An antibody Fv against a helix and loop of a bacterial glyoxalase-family protein

A phenylalanine offered its aromatic ring from a loop of the target, a glyoxalase/bleomycin resistance protein/dioxygenase from Alphaproteobacteria. That loop and the largely polar helix before it formed most of the site for a series of antibody Fv designs. All structures and binding effects described here were computed, and none was measured.

Target sequence: MILELHHIQLAMPEGEEQAARTFYCDVLGLCEVDKPEELRSRGGAWFESGSVKVHLGVETPFAPAKKAHPAFRVEKLDRAIAALQSRGIGFRFDTDLPGVRRIYVSDPFGNRIELLELI

Starting design: VH: QLQLQESGPGLVKPSETLTLTCTVSGGSISAGGVIWVWIRQPPGKGLEWIGHIFKSGNTYYNPSLKSRVTVSVDTSKNQFSLKLNSVAATDTALYYCARASLLDDLFAFDIWGQGTLVTVSS VL: QSALTQPASVSGSPGQSITISCTGTSSDKVREEYVSWYQQHPGKAPELMIYKVNKRPSGVSDRFSGSKSGNTASLTISGLQAEDEADYYCSSLDNNGNRVFGGGTKLTVL

Computed backbone of the complex, before any changes:
Amino acid sequence: MILELHHIQLAMPEGEEQAARTFYCDVLGLCEVDKPEELRSRGGAWFESGSVKVHLGVETPFAPAKKAHPAFRVEKLDRAIAALQSRGIGFRFDTDLPGVRRIYVSDPFGNRIELLELI
Amino acid sequence: QLQLQESGPGLVKPSETLTLTCTVSGGSISAGGVIWVWIRQPPGKGLEWIGHIFKSGNTYYNPSLKSRVTVSVDTSKNQFSLKLNSVAATDTALYYCARASLLDDLFAFDIWGQGTLVTVSS
Amino acid sequence: QSALTQPASVSGSPGQSITISCTGTSSDKVREEYVSWYQQHPGKAPELMIYKVNKRPSGVSDRFSGSKSGNTASLTISGLQAEDEADYYCSSLDNNGNRVFGGGTKLTVL
Repeated sequence: MILELHHIQLAMPEGEEQAARTFYCDVLGLCEVDKPEELRSRGGAWFESGSVKVHLGVETPFAPAKKAHPAFRVEKLDRAIAALQSRGIGFRFDTDLPGVRRIYVSDPFGNRIELLELI
Repeated sequence: QLQLQESGPGLVKPSETLTLTCTVSGGSISAGGVIWVWIRQPPGKGLEWIGHIFKSGNTYYNPSLKSRVTVSVDTSKNQFSLKLNSVAATDTALYYCARASLLDDLFAFDIWGQGTLVTVSS
Repeated sequence: QSALTQPASVSGSPGQSITISCTGTSSDKVREEYVSWYQQHPGKAPELMIYKVNKRPSGVSDRFSGSKSGNTASLTISGLQAEDEADYYCSSLDNNGNRVFGGGTKLTVL
């Protein structure tokens, strides 16, 4: 039935594609990919790295979800923390899970993002 | 070898603005994986983090001081600065600049200036 | 108010081992895995002795060691020497990644 997660869709405000690039490319290390021509007029941006696929779509009016969020696995959480701190980006620890260390960070739009390391 | 040196006035009058500068030598203020930090120590008391700045110019401040504090960086002079507005006697302290290294998983203050005493007095 | 609690003072005789504790005290838990320790002699700047709980920077004597258990980190000084008499501060990250210091511990060598 379900084979794998194909992509994650997040919402963004109209006209904020450069802020999305700054966060998802420069901070998280994803690469922007071209949207299909049929979808370009909708705004937004798509970002990928290997099997990780993140679609940001314009939603008007925009409000970030308070609880719903993607969780991205990172190789080493301390390196992710260093990257966030060196760019002045805030984050918060939460209770670790068995075999997992994790933090939460907000994208520029207030979307919650979880970064985690399997230990 | 990287060194930090504080400079500025030793005496400031109440309600005035304290300005201190830290000069970085033996290395670049634009180095990756580090942040530039101000810490103070009132006479006979413990250490207090004031705030820090990244090479990008982004700043973070101790919430108790945030309304009065500004930290800035001048990459062309290899310096960063502290401005503390509306000083009072309780701001009398030894002021340190420091480096917080994030490299090698340190997350610690690995290089300190010598400190400069600032007295707030009429 | 400090989010990290240290004893105000400890003492020991030359050759003994002593331990200084650093305990998280607020509802916003400090991250004990990032504890660092600083030695400060009178009139001098602090010097980093231990980072990431138990790692020593180059040039720091192996008489200094660190550990943690629960929400408490510890600095142990073995083979106590007169020059170890100083103030000792712990520091860590809080849950928001802010840097916090303990209140400090005065070590007296008897």

Residues are numbered sequentially along each chain, without an antibody numbering scheme. In the starting model the phenylalanine, target F93, lay against light-chain R31, Y34 and N95, and its backbone was hydrogen-bonded to that of light-chain N95. The heavy chain met the helix at target D78, A82 and S86 and reached the loop at G88. Each design was made from the running best and compared with it.

Light-chain G97M, in CDR-L3, was expected to be a much weaker binder than the starting design. The glycine backbone had formed a hydrogen bond with target Q85, and with methionine there the complex could not be modelled reliably. Glycine fits tight spaces and permits backbone angles that other residues resist, so an added side chain may have crowded the target or distorted the loop.

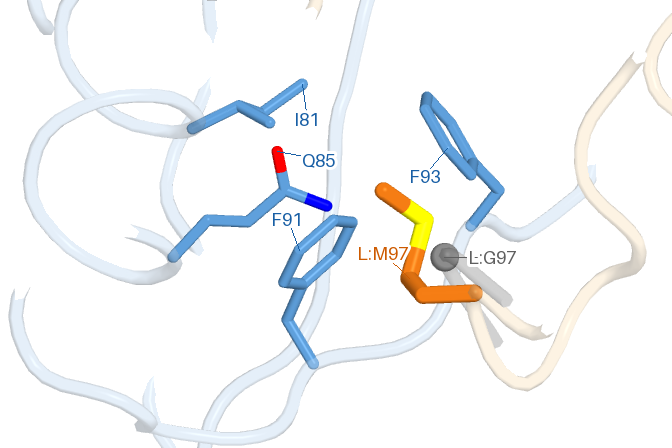
Light-chain G97M is laid onto the earlier pose, with the old residue in gray, the new side chain in orange, and target I81, Q85, F91 and F93 in blue. These views use one predicted model apiece and draw its polar contacts as dashes; the description keeps to bonds found in a majority of the models.

Heavy-chain Y60Q, in CDR-H2, gave a design expected to be a weaker binder. The tyrosine had rested on target G88, whereas glutamine found no lasting contact. Heavy-chain N58 came to lie against that glycine, but this did not make up the loss. A glycine leaves its backbone exposed, and a broad ring probably covered that flat patch better than a flexible amide could.

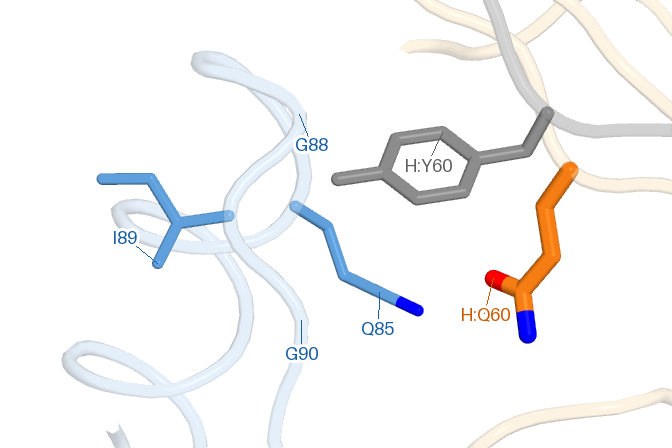
Heavy-chain Y60Q is shown with target Q85, G88, I89 and G90.

With light-chain G97V, the Fv was expected to be a far weaker binder, and the starting design remained the running best. As with methionine, no dependable pose replaced the one in which the glycine bonded to target Q85. Since a long, flexible side chain and a short, branched one fared alike, the likely difficulty was giving up glycine's small size or backbone freedom.

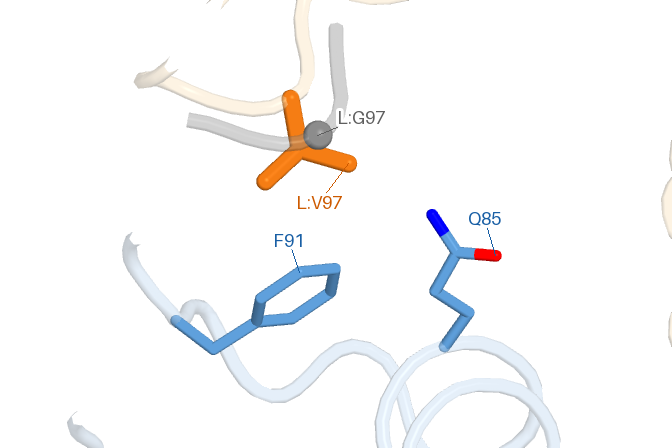
Light-chain G97V is laid onto the earlier pose beside target Q85 and F91.

Heavy-chain I35M, in CDR-H1, was expected to be a stronger binder and became the running best. Neither isoleucine nor methionine touched the target consistently at this stage, so direct contacts did not explain the gain. Elsewhere, heavy-chain N58 acquired a hydrogen bond to the backbone of target S86. The unbranched methionine may have let neighbouring residues settle differently against the end of the helix.

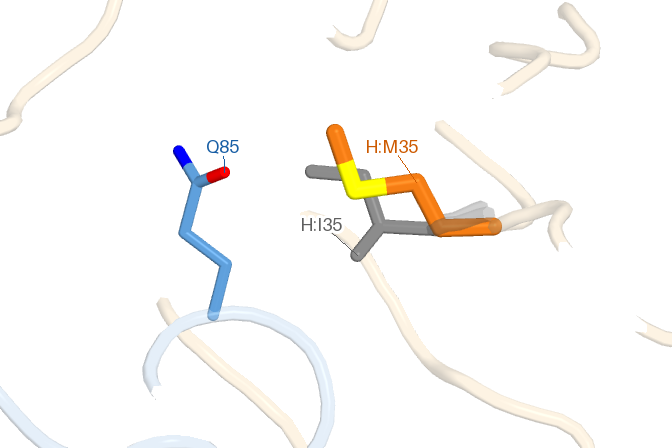
Heavy-chain I35M is shown with target Q85.

The design with light-chain L93P, in CDR-L3, was expected to be a much weaker binder and was set aside. In the running best, the leucine lay against target F93, a natural pairing of hydrophobic groups. The proline variant could not be placed on the target with any certainty. Proline restricts the backbone and lacks an amide hydrogen, so it may have disturbed the base of the loop as well as removing leucine's contact with the ring.

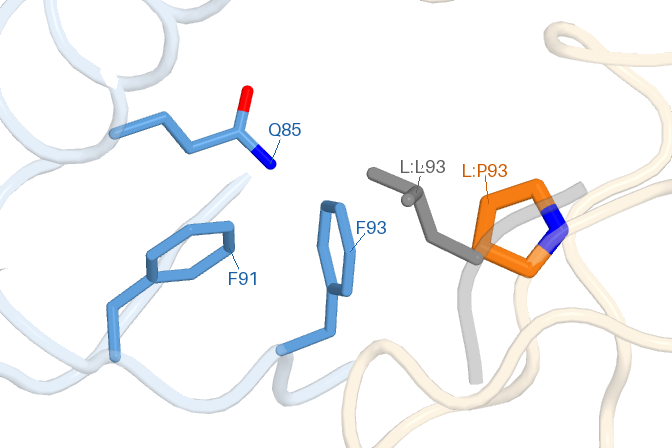
Light-chain L93P is shown with target Q85, F91 and F93.

Light-chain R99Y, also in CDR-L3, was expected to make a stronger binder, and the change was carried forward with heavy-chain I35M. Arginine had held no regular partner on the target, while tyrosine formed a hydrogen bond with target Q85. A glutamine amide can both donate and accept hydrogen bonds, and a hydroxyl held on a rigid ring probably met it more steadily than a mobile, charged side chain could.

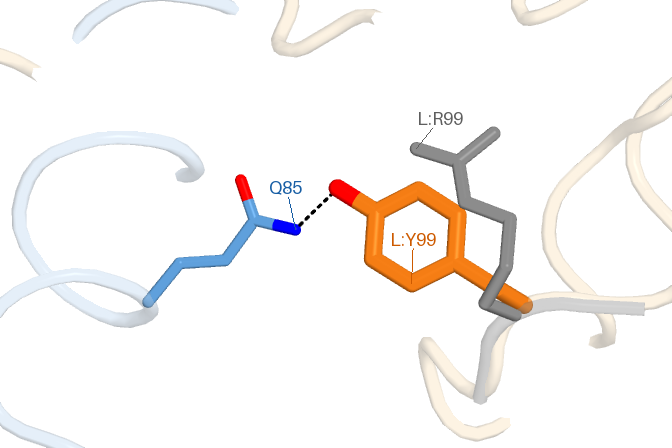
Light-chain R99Y is shown with target Q85.

Heavy-chain F54S, in CDR-H2, was expected to be a stronger binder and joined the changes already retained. The phenylalanine had pressed against target Q85 and S86, whereas serine only grazed S86. Heavy-chain M35 now packed against target Q85, and heavy-chain N58 lost its hydrogen bond to the target S86 backbone. One reading is that the bulky ring had obstructed a better seating of the helix. A residue can touch the target and still be a poor fit for its position.

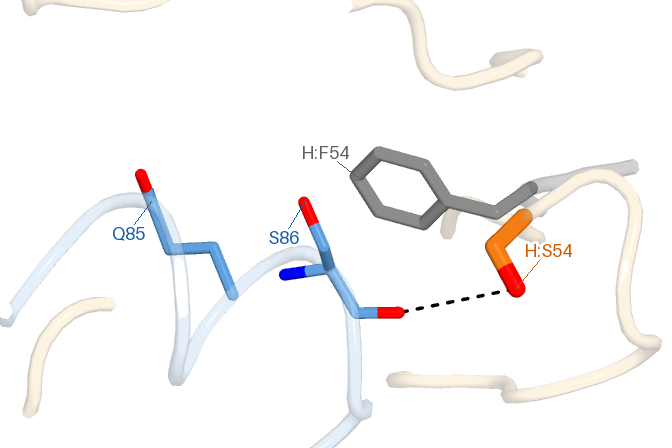
Heavy-chain F54S is shown with target Q85 and S86.

Light-chain E32L, in CDR-L1, was expected to be a comparable binder, leaving the running best in place. The glutamate had touched target F93 and formed a salt bridge with target R101, and leucine kept neither interaction. Other contacts shifted: light-chain R31 paired with target D96, light-chain Y34 gained a hydrogen bond to target R101 but left I81, and light-chain E33 no longer sat near the like charge of target D78. Heavy-chain D105 also replaced heavy-chain L106 against that aspartate. These gains and losses may have roughly cancelled.

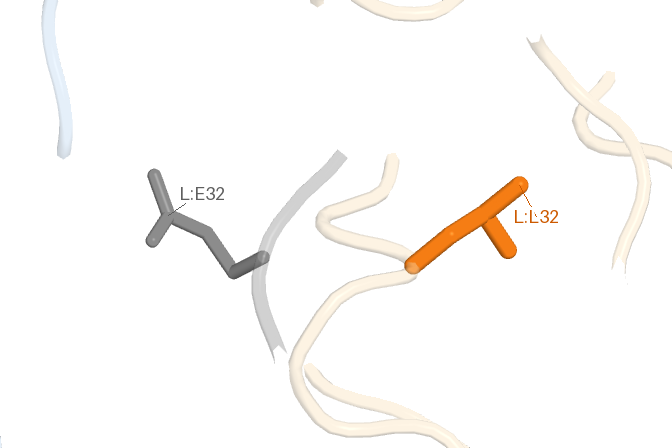
Light-chain E32L is shown with the old binder laid onto the new pose and no target residue near enough to draw.

Light-chain E32I was expected to bind about as well as the running best and was not kept. Isoleucine also gave up the contacts with target F93 and R101, and much the same rearrangement followed, including the salt bridge from light-chain R31 to target D96. Here light-chain E33 exchanged one acidic neighbour, target D78, for another, target D96. Both substitutions suggested that the glutamate's salt bridge was replaceable.

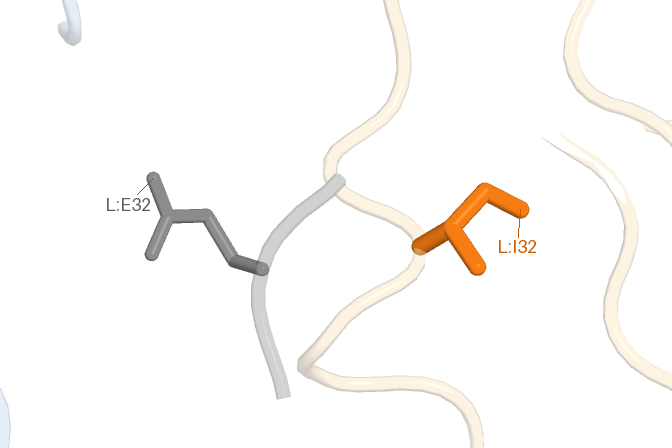
Light-chain E32I is shown with the old binder laid onto the new pose and no target residue within drawing range.

Heavy-chain F107Y, in CDR-H3, left the expected binding essentially unchanged. Either ring lay against target A82 and Q85 on the helix. The added hydroxyl found no partner on the target, which suggested that the shared aromatic surface did the work. The running best kept phenylalanine.

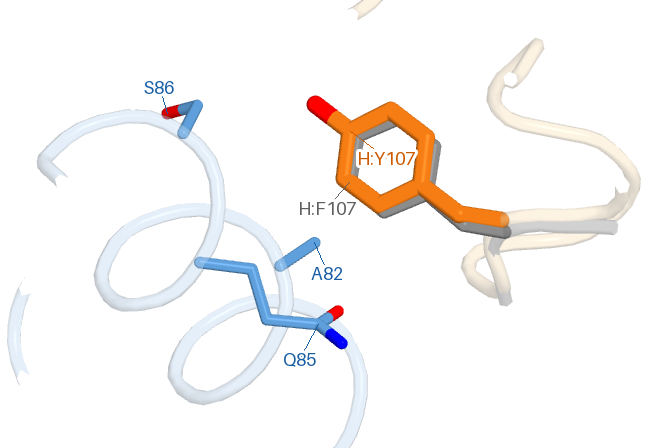
Heavy-chain F107Y is shown with target A82, Q85 and S86.

With light-chain N96S, in CDR-L3, the design was expected to be neither a stronger nor a weaker binder. Serine preserved the hydrogen bond that asparagine had made with target R92. Both small polar residues can accept a hydrogen bond from arginine, which may explain their equivalence. Asparagine stayed.

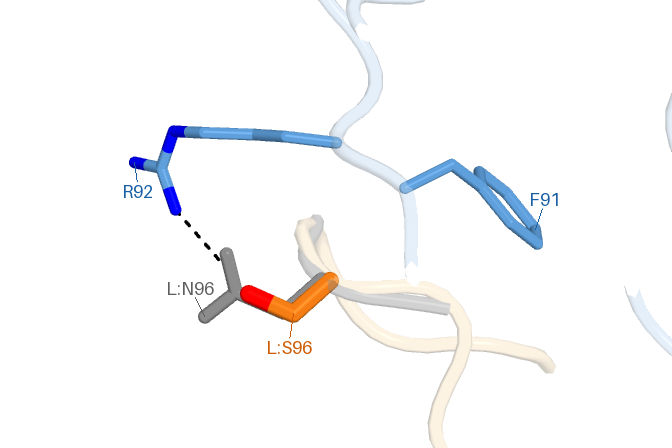
Light-chain N96S is shown with target F91 and R92.

Light-chain R31K, in CDR-L1, was expected to be a similar binder and was not carried forward. In the running best, arginine only brushed target T95, while lysine lay against target F93. The change preserved a positive charge on a long, flexible side chain, and the new contact apparently added little at a ring that already had close neighbours.

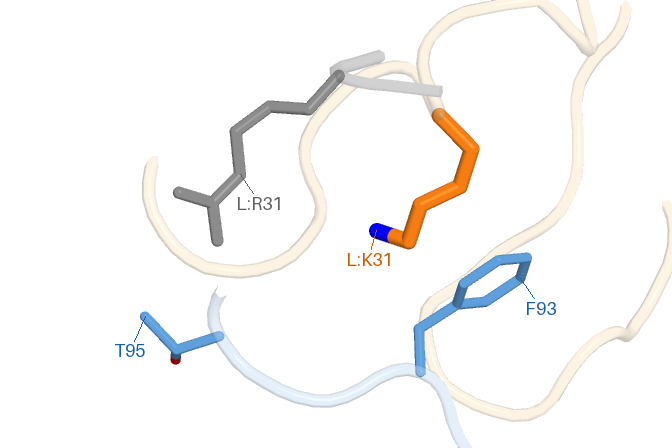
Light-chain R31K is shown with target F93 and T95.

For light-chain Y34F, in CDR-L1, expected binding was about level with the running best, which kept its tyrosine. Removing the hydroxyl cost the hydrogen bond to target D78, but the ring still lay against target I81 and F93. The hydrophobic contact seemed the more important part, perhaps because a hydrogen bond to an exposed carboxylate largely replaces bonds to water.

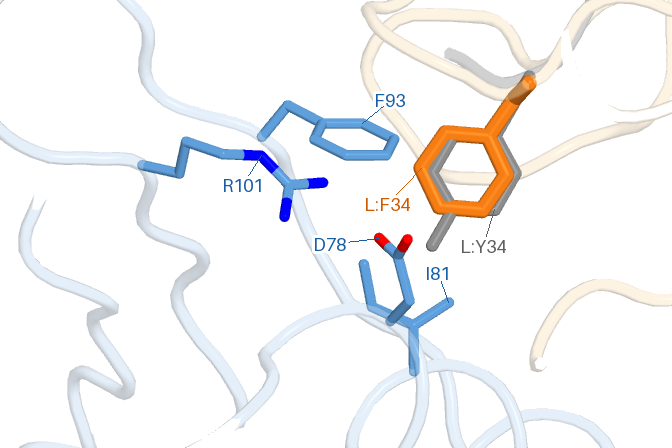
Light-chain Y34F is shown with target D78, I81, F93 and R101.

Heavy-chain M35H, in CDR-H1, was expected to be a weaker binder, so methionine remained. Histidine kept methionine's packing against target Q85 and S86 and added hydrogen bonds to their backbones, while light-chain E32 lost contact with target F93. The new bonds may not have repaid the cost of enclosing a rigid, polar ring. Methionine's advantage over both histidine and isoleucine suggested a position suited to a flexible, nonpolar side chain.

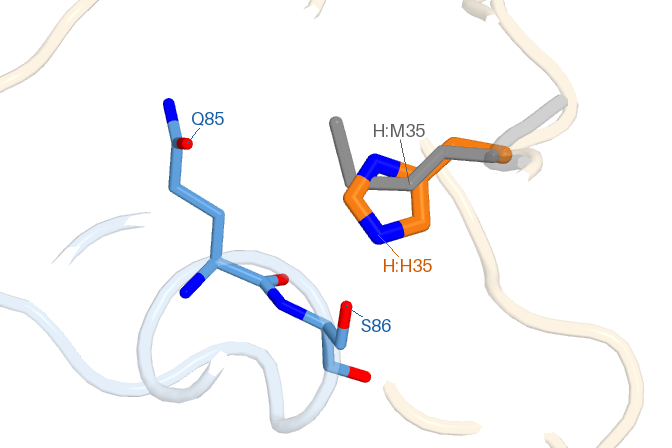
Heavy-chain M35H is shown with target Q85 and S86.

The best design overall carried heavy-chain I35M/F54S and light-chain R99Y. It was expected to be a much stronger binder than the starting design, and its interface was modelled with confidence.

Final design: VH: QLQLQESGPGLVKPSETLTLTCTVSGGSISAGGVMWVWIRQPPGKGLEWIGHISKSGNTYYNPSLKSRVTVSVDTSKNQFSLKLNSVAATDTALYYCARASLLDDLFAFDIWGQGTLVTVSS VL: QSALTQPASVSGSPGQSITISCTGTSSDKVREEYVSWYQQHPGKAPELMIYKVNKRPSGVSDRFSGSKSGNTASLTISGLQAEDEADYYCSSLDNNGNYVFGGGTKLTVL

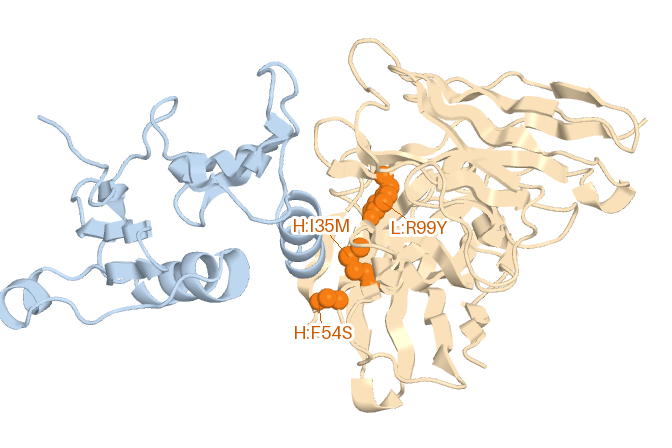
The whole final complex is shown with the target in pale blue, the binder in pale orange, and the side chains of heavy-chain I35M/F54S and light-chain R99Y as orange spheres.

The predictions favored a close, uncrowded fit around target Q85 and S86: flexible methionine at heavy-chain 35, small serine at heavy-chain 54, and a hydrogen-bonding tyrosine at light-chain 99, with either phenylalanine or tyrosine at heavy-chain 107. Along the target loop, they favored tyrosine at heavy-chain 60 over target G88 and G90. Target F93 was held by leucine at light-chain 93, an aromatic ring at light-chain 34 and the backbone of light-chain N95. Heavy-chain D105 formed salt bridges with target K76 and R79, although no change tested their worth.

Light-chain positions 31, 32 and 96 tolerated the substitutions tried without clear benefit. The predictions weighed most heavily against replacing light-chain G97 with a bulkier residue or putting proline at light-chain 93. They also disfavored glutamine at heavy-chain 60, a bulky phenyl ring at heavy-chain 54, and histidine at heavy-chain 35, even though it brought extra hydrogen bonds.